# Shaping a Minibinder for CheW

The starting design is a helical minibinder of 72 residues that rests its first and third helices against the chemotaxis protein CheW from Pseudomonadota. Every structure and binding outcome here comes from computation, not measurement.

Target sequence: MTDLIATQRSAASVSPTVAEPAQYLTFMLGGEAFAIGILSIKEIIEYQGLTTVPMMPECVRGVINLRGAVVPVIDLQARLGRRSSEVTKRTCIVIVEVQGEDERQVVGVVVDVVNEVLEIAPADIEPAPTFGARIRTDFIAGMGKVRGKFVILLDVDTVLAIADELIGRAGAAHEPAVALT

Starting design: SDDEDYIFRIMRQLAVFLLERLMRRRRRRGNEDSMEEFESLLERFEEIVERRDYDELVELWDEVKELIADDD

This is the structural model for those sequences.
Amino acid sequence: MTDLIATQRSAASVSPTVAEPAQYLTFMLGGEAFAIGILSIKEIIEYQGLTTVPMMPECVRGVINLRGAVVPVIDLQARLGRRSSEVTKRTCIVIVEVQGEDERQVVGVVVDVVNEVLEIAPADIEPAPTFGARIRTDFIAGMGKVRGKFVILLDVDTVLAIADELIGRAGAAHEPAVALT
Amino acid sequence: SDDEDYIFRIMRQLAVFLLERLMRRRRRRGNEDSMEEFESLLERFEEIVERRDYDELVELWDEVKELIADDD
Repeated sequence: MTDLIATQRSAASVSPTVAEPAQYLTFMLGGEAFAIGILSIKEIIEYQGLTTVPMMPECVRGVINLRGAVVPVIDLQARLGRRSSEVTKRTCIVIVEVQGEDERQVVGVVVDVVNEVLEIAPADIEPAPTFGARIRTDFIAGMGKVRGKFVILLDVDTVLAIADELIGRAGAAHEPAVALT
Repeated sequence: SDDEDYIFRIMRQLAVFLLERLMRRRRRRGNEDSMEEFESLLERFEEIVERRDYDELVELWDEVKELIADDD
């Protein structure tokens, strides 16, 4: 047993300065595979009833109470300029923490189904396409090649930059229409 | 329910990946105290999984993320 463990040579390829592979959560939106870095993820929950909040952007499905905090929930399909996701038994909300302008913010995103967690080496990540992209290219951190397929790696800070707008809209909804008159 | 088991399994998988990343970094450093800290985390992770305690799993996940950031 010990000599078999000692011969696991593939696990011994440690280089002092090589960039480490990053880990991603992969998920589906409208039949296409997407991913986000796992360090942005706080938790994953079942899709459940949301509280609708007026004066929110169209991609905002509502808010949830997560452990006492009010968290806006984004329809990620709609944020990407697509038709809103249909809710099924496999629908999840992925709770992520993103960098806003002044502070980190917590946002939920609706995904059709979560697939798996995996590593993608930097050498397997290509830049976003410069032509023919159906999604805003500033939303794409890269294209990860996984088992012969491409997975779209999202830049969550950019995709969910609307968090500052959500705060501003919540503030405007709190103010009466006095500023217009 | 089956949905709760699935979500717990995904969160467990997240934790495993990050714990393995933390382990690799601390073995490269060779620091005996930091490895002892990691082993304590691993024991806690195993207890959480045995109890299937989702709230503690989320807490451990957040702690491991902070440890990865500190090692940067």

On binder helix 1, Ile7, Ile10, Met11, Leu14 and Phe17 cover a largely nonpolar patch that includes CheW's Ile44, Val114 and Val117. Helix 3 sets Trp61 against target Ile38 and Ile41 and forms salt bridges with target Lys42 and Arg67.

Each candidate makes one substitution in the parent sequence, meaning the best design so far.

## 1. Glu4Met

Binder Glu4, early in helix 1, only grazes target Glu46. Do you think Glu4Met leaves CheW bound more firmly than the parent sequence does?

Result: No, just as firmly, by prediction. Methionine also just brushes Glu46, so removing this negative charge probably matters little. Glu4 stays.

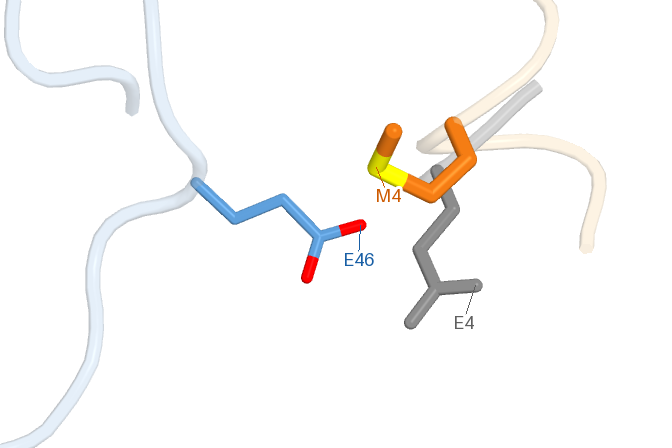
Glu4Met beside target Glu46, with the old side chain gray, the new one orange and the target blue. These views use one predicted model apiece and draw its polar contacts as dashes; only those that persist from model to model count as bonds in the text.

## 2. Asp55Tyr

On helix 3, binder Asp55 forms a salt bridge with Arg67 in a target loop. Suppose someone swaps in tyrosine. Would that be an upgrade for binding?

Result: No, the prediction is more of a wash. Tyrosine lies against Arg67, and this packing may make up for the lost charge pair. Asp55 is retained.

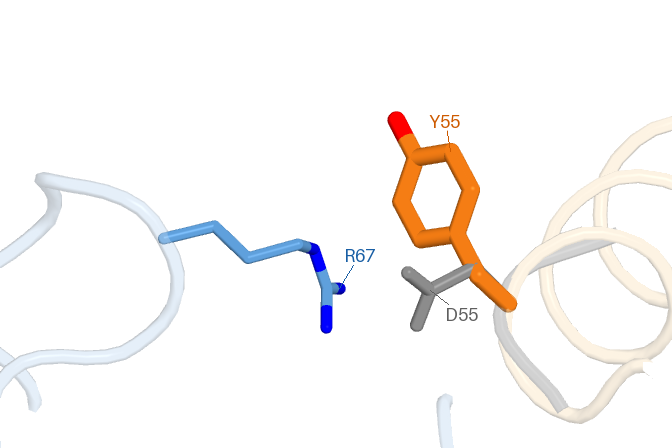
Asp55Tyr next to target Arg67.

## 3. Asp55Trp

Tryptophan puts a still larger ring in place of the aspartate paired with target Arg67. Might the Asp55Trp variant be expected to bind more poorly?

Result: No; predicted binding is similar. Tryptophan also leans on Arg67, suggesting that this arginine accepts either an acid or an aromatic neighbor. The parent sequence is unchanged.

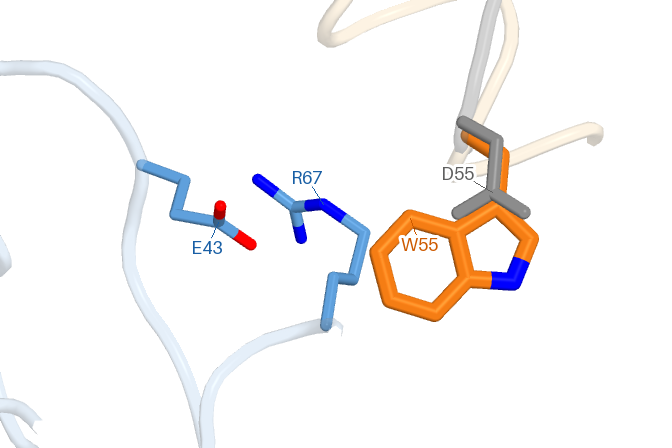
Asp55Trp with target Glu43 and Arg67.

## 4. Trp61Phe

Binder Trp61, on helix 3, presses against target Ile38, Ile41 and Lys42 and hydrogen-bonds to the Ile41 backbone. Does Trp61Phe impair binding?

Result: No, it improves predicted binding and is carried forward. Phenylalanine loses the hydrogen bond and only skims those residues, while binder Ile7 gains contact with target Cys92. That contact also appears with the neutral Glu4Met and Asp55Trp, so it hardly explains the gain. Perhaps a smaller, wholly nonpolar side chain fits more easily here.

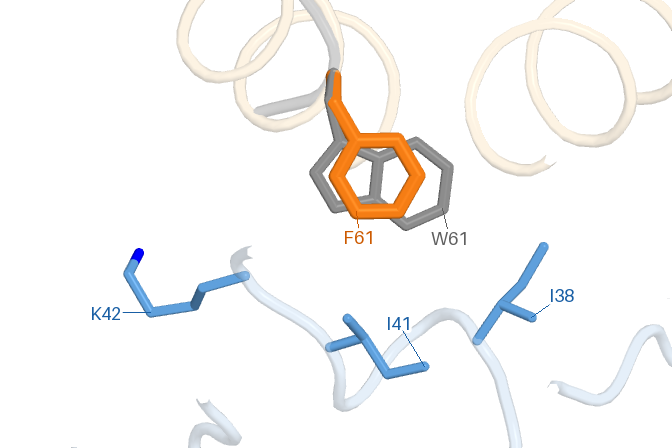
Trp61Phe among target Ile38, Ile41 and Lys42.

## 5. Arg25Val

Late in helix 1, binder Arg25 makes a salt bridge with Glu20 in a target loop. Is binding better after Arg25Val, or not?

Result: Not better; it is predicted to be unchanged. Valine finds no lasting partner on CheW, which suggests that this outlying salt bridge contributes little. Arg25 remains.

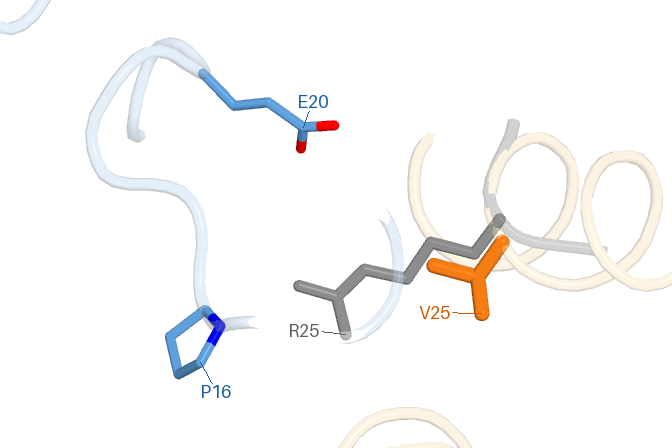
Arg25Val with target Pro16 and Glu20.

## 6. Asp3Met

Binder Asp3, at the start of helix 1, holds its negative charge close to that of target Glu46. What is your guess: does Asp3Met leave CheW more firmly bound?

Result: Yes, more firmly in the model, and Met3 joins the parent sequence. Methionine nestles against target Glu46 and Arg90. It probably helps by removing repulsion while offering a flexible, nonpolar surface to the carbon stems of those side chains.

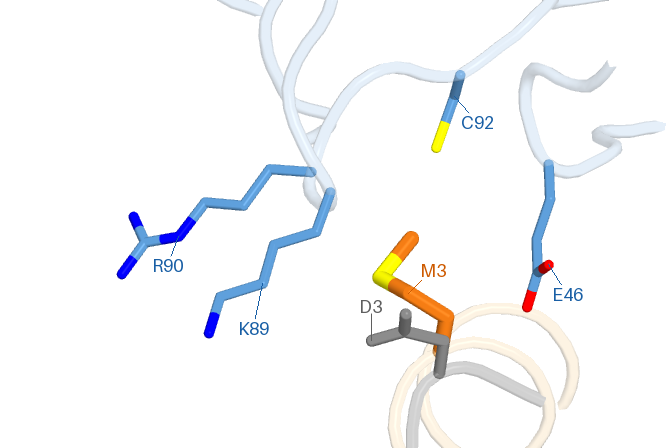
Asp3Met near target Glu46, Lys89, Arg90 and Cys92, with the old binder laid onto the new pose.

## 7. Ile10Leu

Binder Ile10, on helix 1, sits on the target strand residues Ile44 and Val114. Suppose leucine takes its place. Would that be an upgrade?

Result: No, computed binding comes out about even. Leucine touches the same pair, so either branching pattern seems to serve, despite small contact shifts elsewhere. Ile10 is kept.

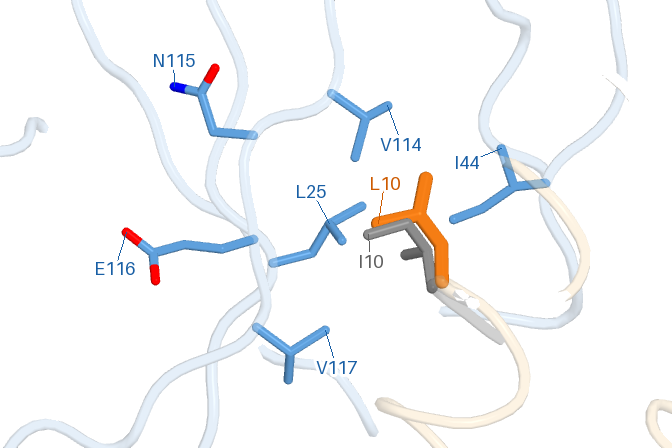
Ile10Leu amid target residues including Leu25, Ile44, Val114 and Val117.

## 8. Met3Phe

Binder Met3 rests on target Glu46 and Arg90. Might the Met3Phe variant be expected to bind more poorly?

Result: Yes, far poorer binding is expected, so Met3 stays. Phenylalanine keeps both partners and adds target Cys92, but binder Tyr6 loses its packing with target Val114, as does binder Ile7 with target Ile45. The rigid ring may lever this end of the helix out of position, gaining a contact at its neighbors' expense.

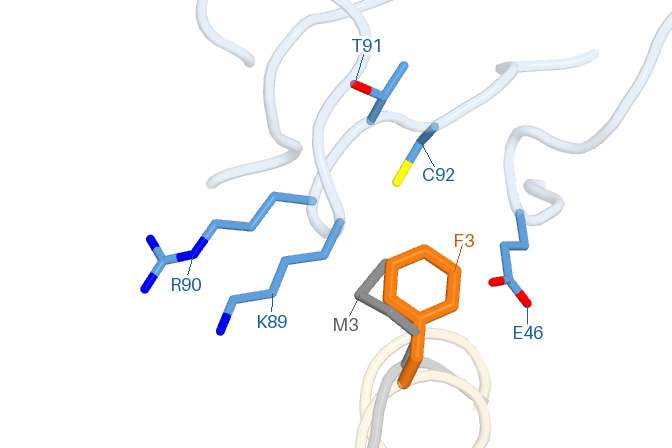
Met3Phe near target Glu46, Arg90 and Cys92, with the old binder superimposed on the new pose.

## 9. Leu14Ala

Midway along helix 1, binder Leu14 contacts target Ile38, Ile41 and Val117. Does Leu14Ala impair binding?

Result: No, modelled binding improves, and Ala14 is adopted. Alanine reaches only Val117, but binder Met11 now settles on target Ile44, and binder Phe61 on target Ile38. Trimming a nonpolar side chain often costs packing, yet here it may give both helices room to seat better.

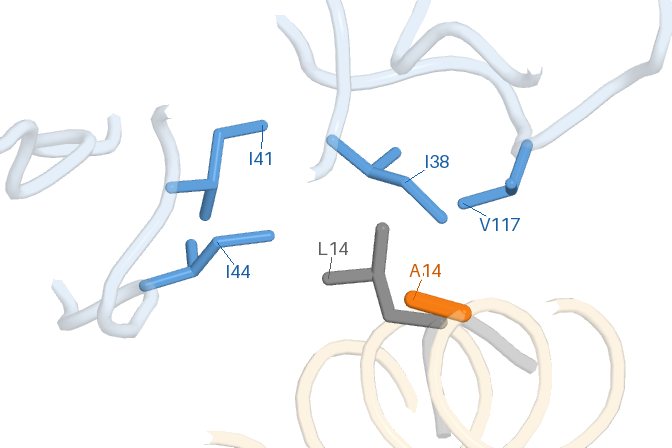
Leu14Ala with target Ile38, Ile41, Ile44 and Val117.

## 10. Phe61Met

In the current parent sequence, Phe61 leans on target Ile38. Is binding better after Phe61Met, or not?

Result: Not better; the prediction is about the same. Methionine makes no consistent contact with CheW, and binder Ile7 and Ile10 lose some packing while binder Tyr54 meets target Glu43. Direct contact from position 61 therefore seems dispensable. Phe61 stays.

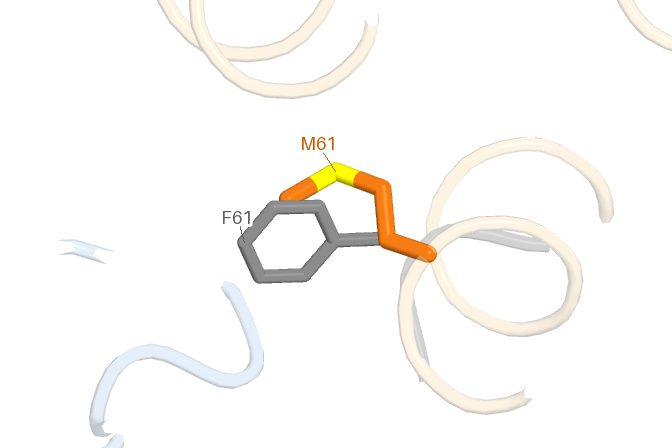
Phe61Met, with the old binder laid onto the new pose and no target residue close enough to draw.

## 11. Ile7Leu

Binder Ile7, on helix 1, spans the target strand residues Ile44, Ile45, Glu46 and Cys92. Would you say Ile7Leu holds CheW more firmly than the parent sequence does?

Result: No, just as firmly in the model. Leucine keeps only the two isoleucines, while binder Met3 picks up target Cys92, possibly offsetting part of the loss. Ile7 is retained.

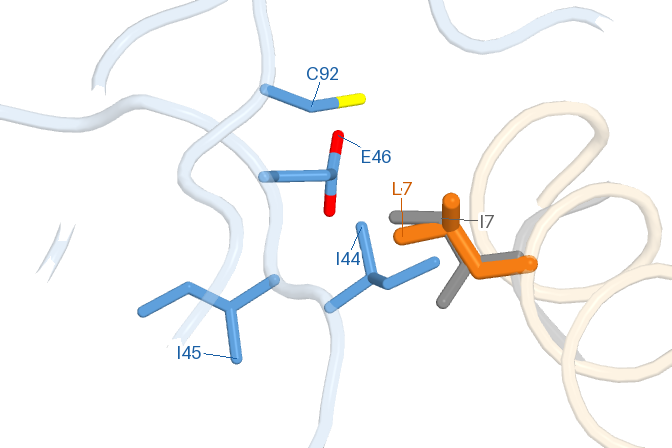
Ile7Leu against target Ile44, Ile45, Glu46 and Cys92.

## 12. Gln13Lys

Binder Gln13, on helix 1, touches target Val117 and hydrogen-bonds to its backbone. Suppose someone puts lysine here. Would binding get an upgrade?

Result: No, it is predicted to be a wash. Lysine still lies against Val117 without the hydrogen bond, suggesting that the bond is not essential. Gln13 remains.

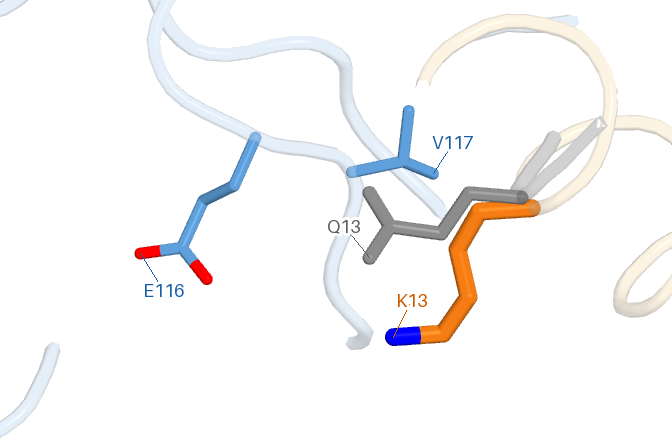
Gln13Lys beside target Glu116 and Val117.

## 13. Phe17Leu

One helical turn further on, binder Phe17 covers target Gln23, Val117 and Leu118. Might Phe17Leu be expected to weaken binding?

Result: No; similar binding is expected. Leucine covers the same residues and reaches target Glu119, although binder Gln13 loses its hold on target Val117. Nonpolar bulk appears sufficient without a ring. The parent sequence keeps Phe17.

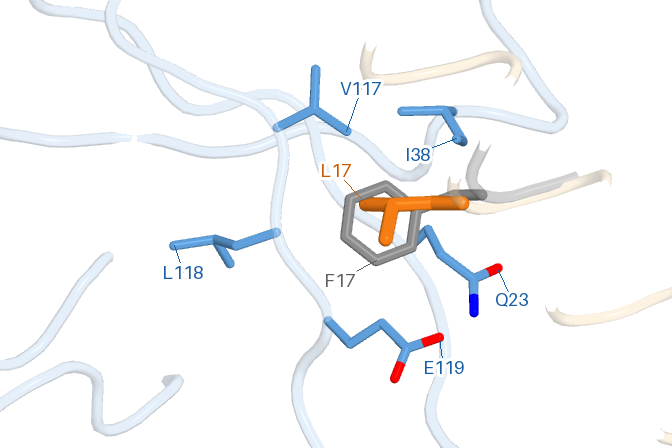
Phe17Leu with target Gln23, Ile38, Val117, Leu118 and Glu119.

## 14. Phe61Tyr

Tyrosine adds a hydroxyl to binder Phe61, whose ring contacts target Ile38. Does Phe61Tyr impair binding?

Result: Yes, predicted binding is severely impaired, and Phe61 stays. The binder adopts a different pose, with Tyr61 against CheW's Met55. The hydroxyl may be hard to accommodate beside nonpolar Ile38. That would fit the whole series, since tryptophan and tyrosine both carry a polar group and trail phenylalanine, whereas methionine matches it.

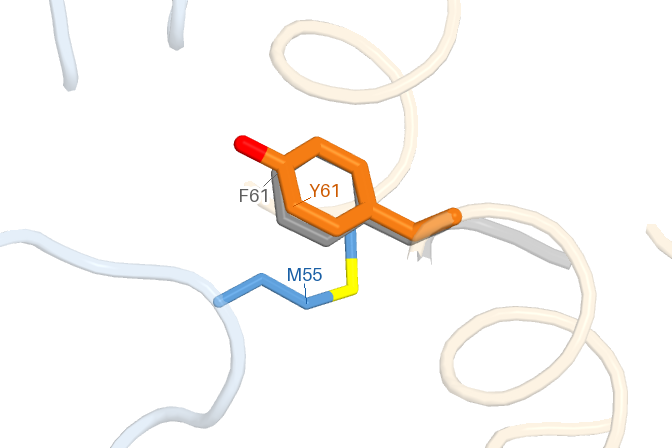
Phe61Tyr with target Met55, the old binder superimposed on the new pose.

## 15. Asp62Glu

Binder Asp62, on helix 3, forms a salt bridge with target Lys42. Is binding better after Asp62Glu, or not?

Result: Not better; computed binding is unchanged. The longer glutamate keeps the bridge and adds packing against Lys42, but also nears the negative charge of target Glu97. These effects may cancel. Asp62 is kept.

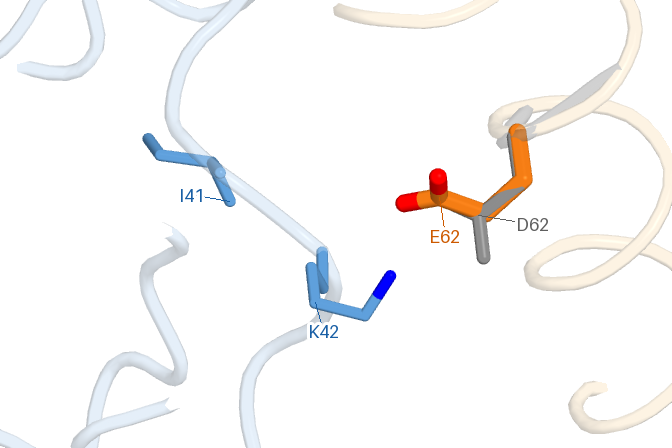
Asp62Glu near target Ile41 and Lys42, with the old binder laid onto the new pose.

## What CheW wants from a binder

The best design carries Trp61Phe, Asp3Met and Leu14Ala. It is predicted to bind far better than the starting design, and its interface is modelled with confidence.

Final design: SDMEDYIFRIMRQAAVFLLERLMRRRRRRGNEDSMEEFESLLERFEEIVERRDYDELVELFDEVKELIADDD

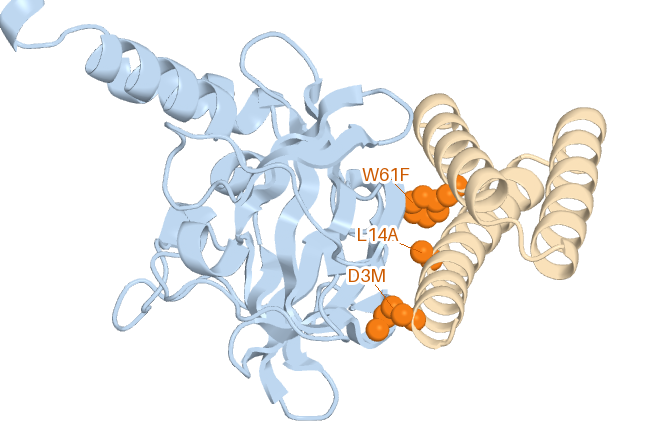
The final complex, with CheW pale blue, the binder pale orange and the side chains that differ from the start as orange spheres.

The predictions favor a nonpolar face on helix 1, with binder positions 7, 10, 11 and 17 covering the target strands around Ile44, Val114 and Val117. Leucine serves about equally well at 7, 10 or 17. Binder Tyr6, Tyr54 and Lys65 add hydrogen bonds to the target backbone, though their importance is untested.

Fit seems to count for more than bulk. The models prefer flexible, uncharged methionine at binder position 3, small alanine at 14, and nonpolar phenylalanine or methionine at 61. The salt bridges from binder positions 25 and 55 and the hydrogen bond from 13 can each be replaced with little predicted effect.

The predictions argue against aspartate or phenylalanine at binder position 3, beside target Glu46, against leucine at 14, and against tryptophan or especially tyrosine at 61.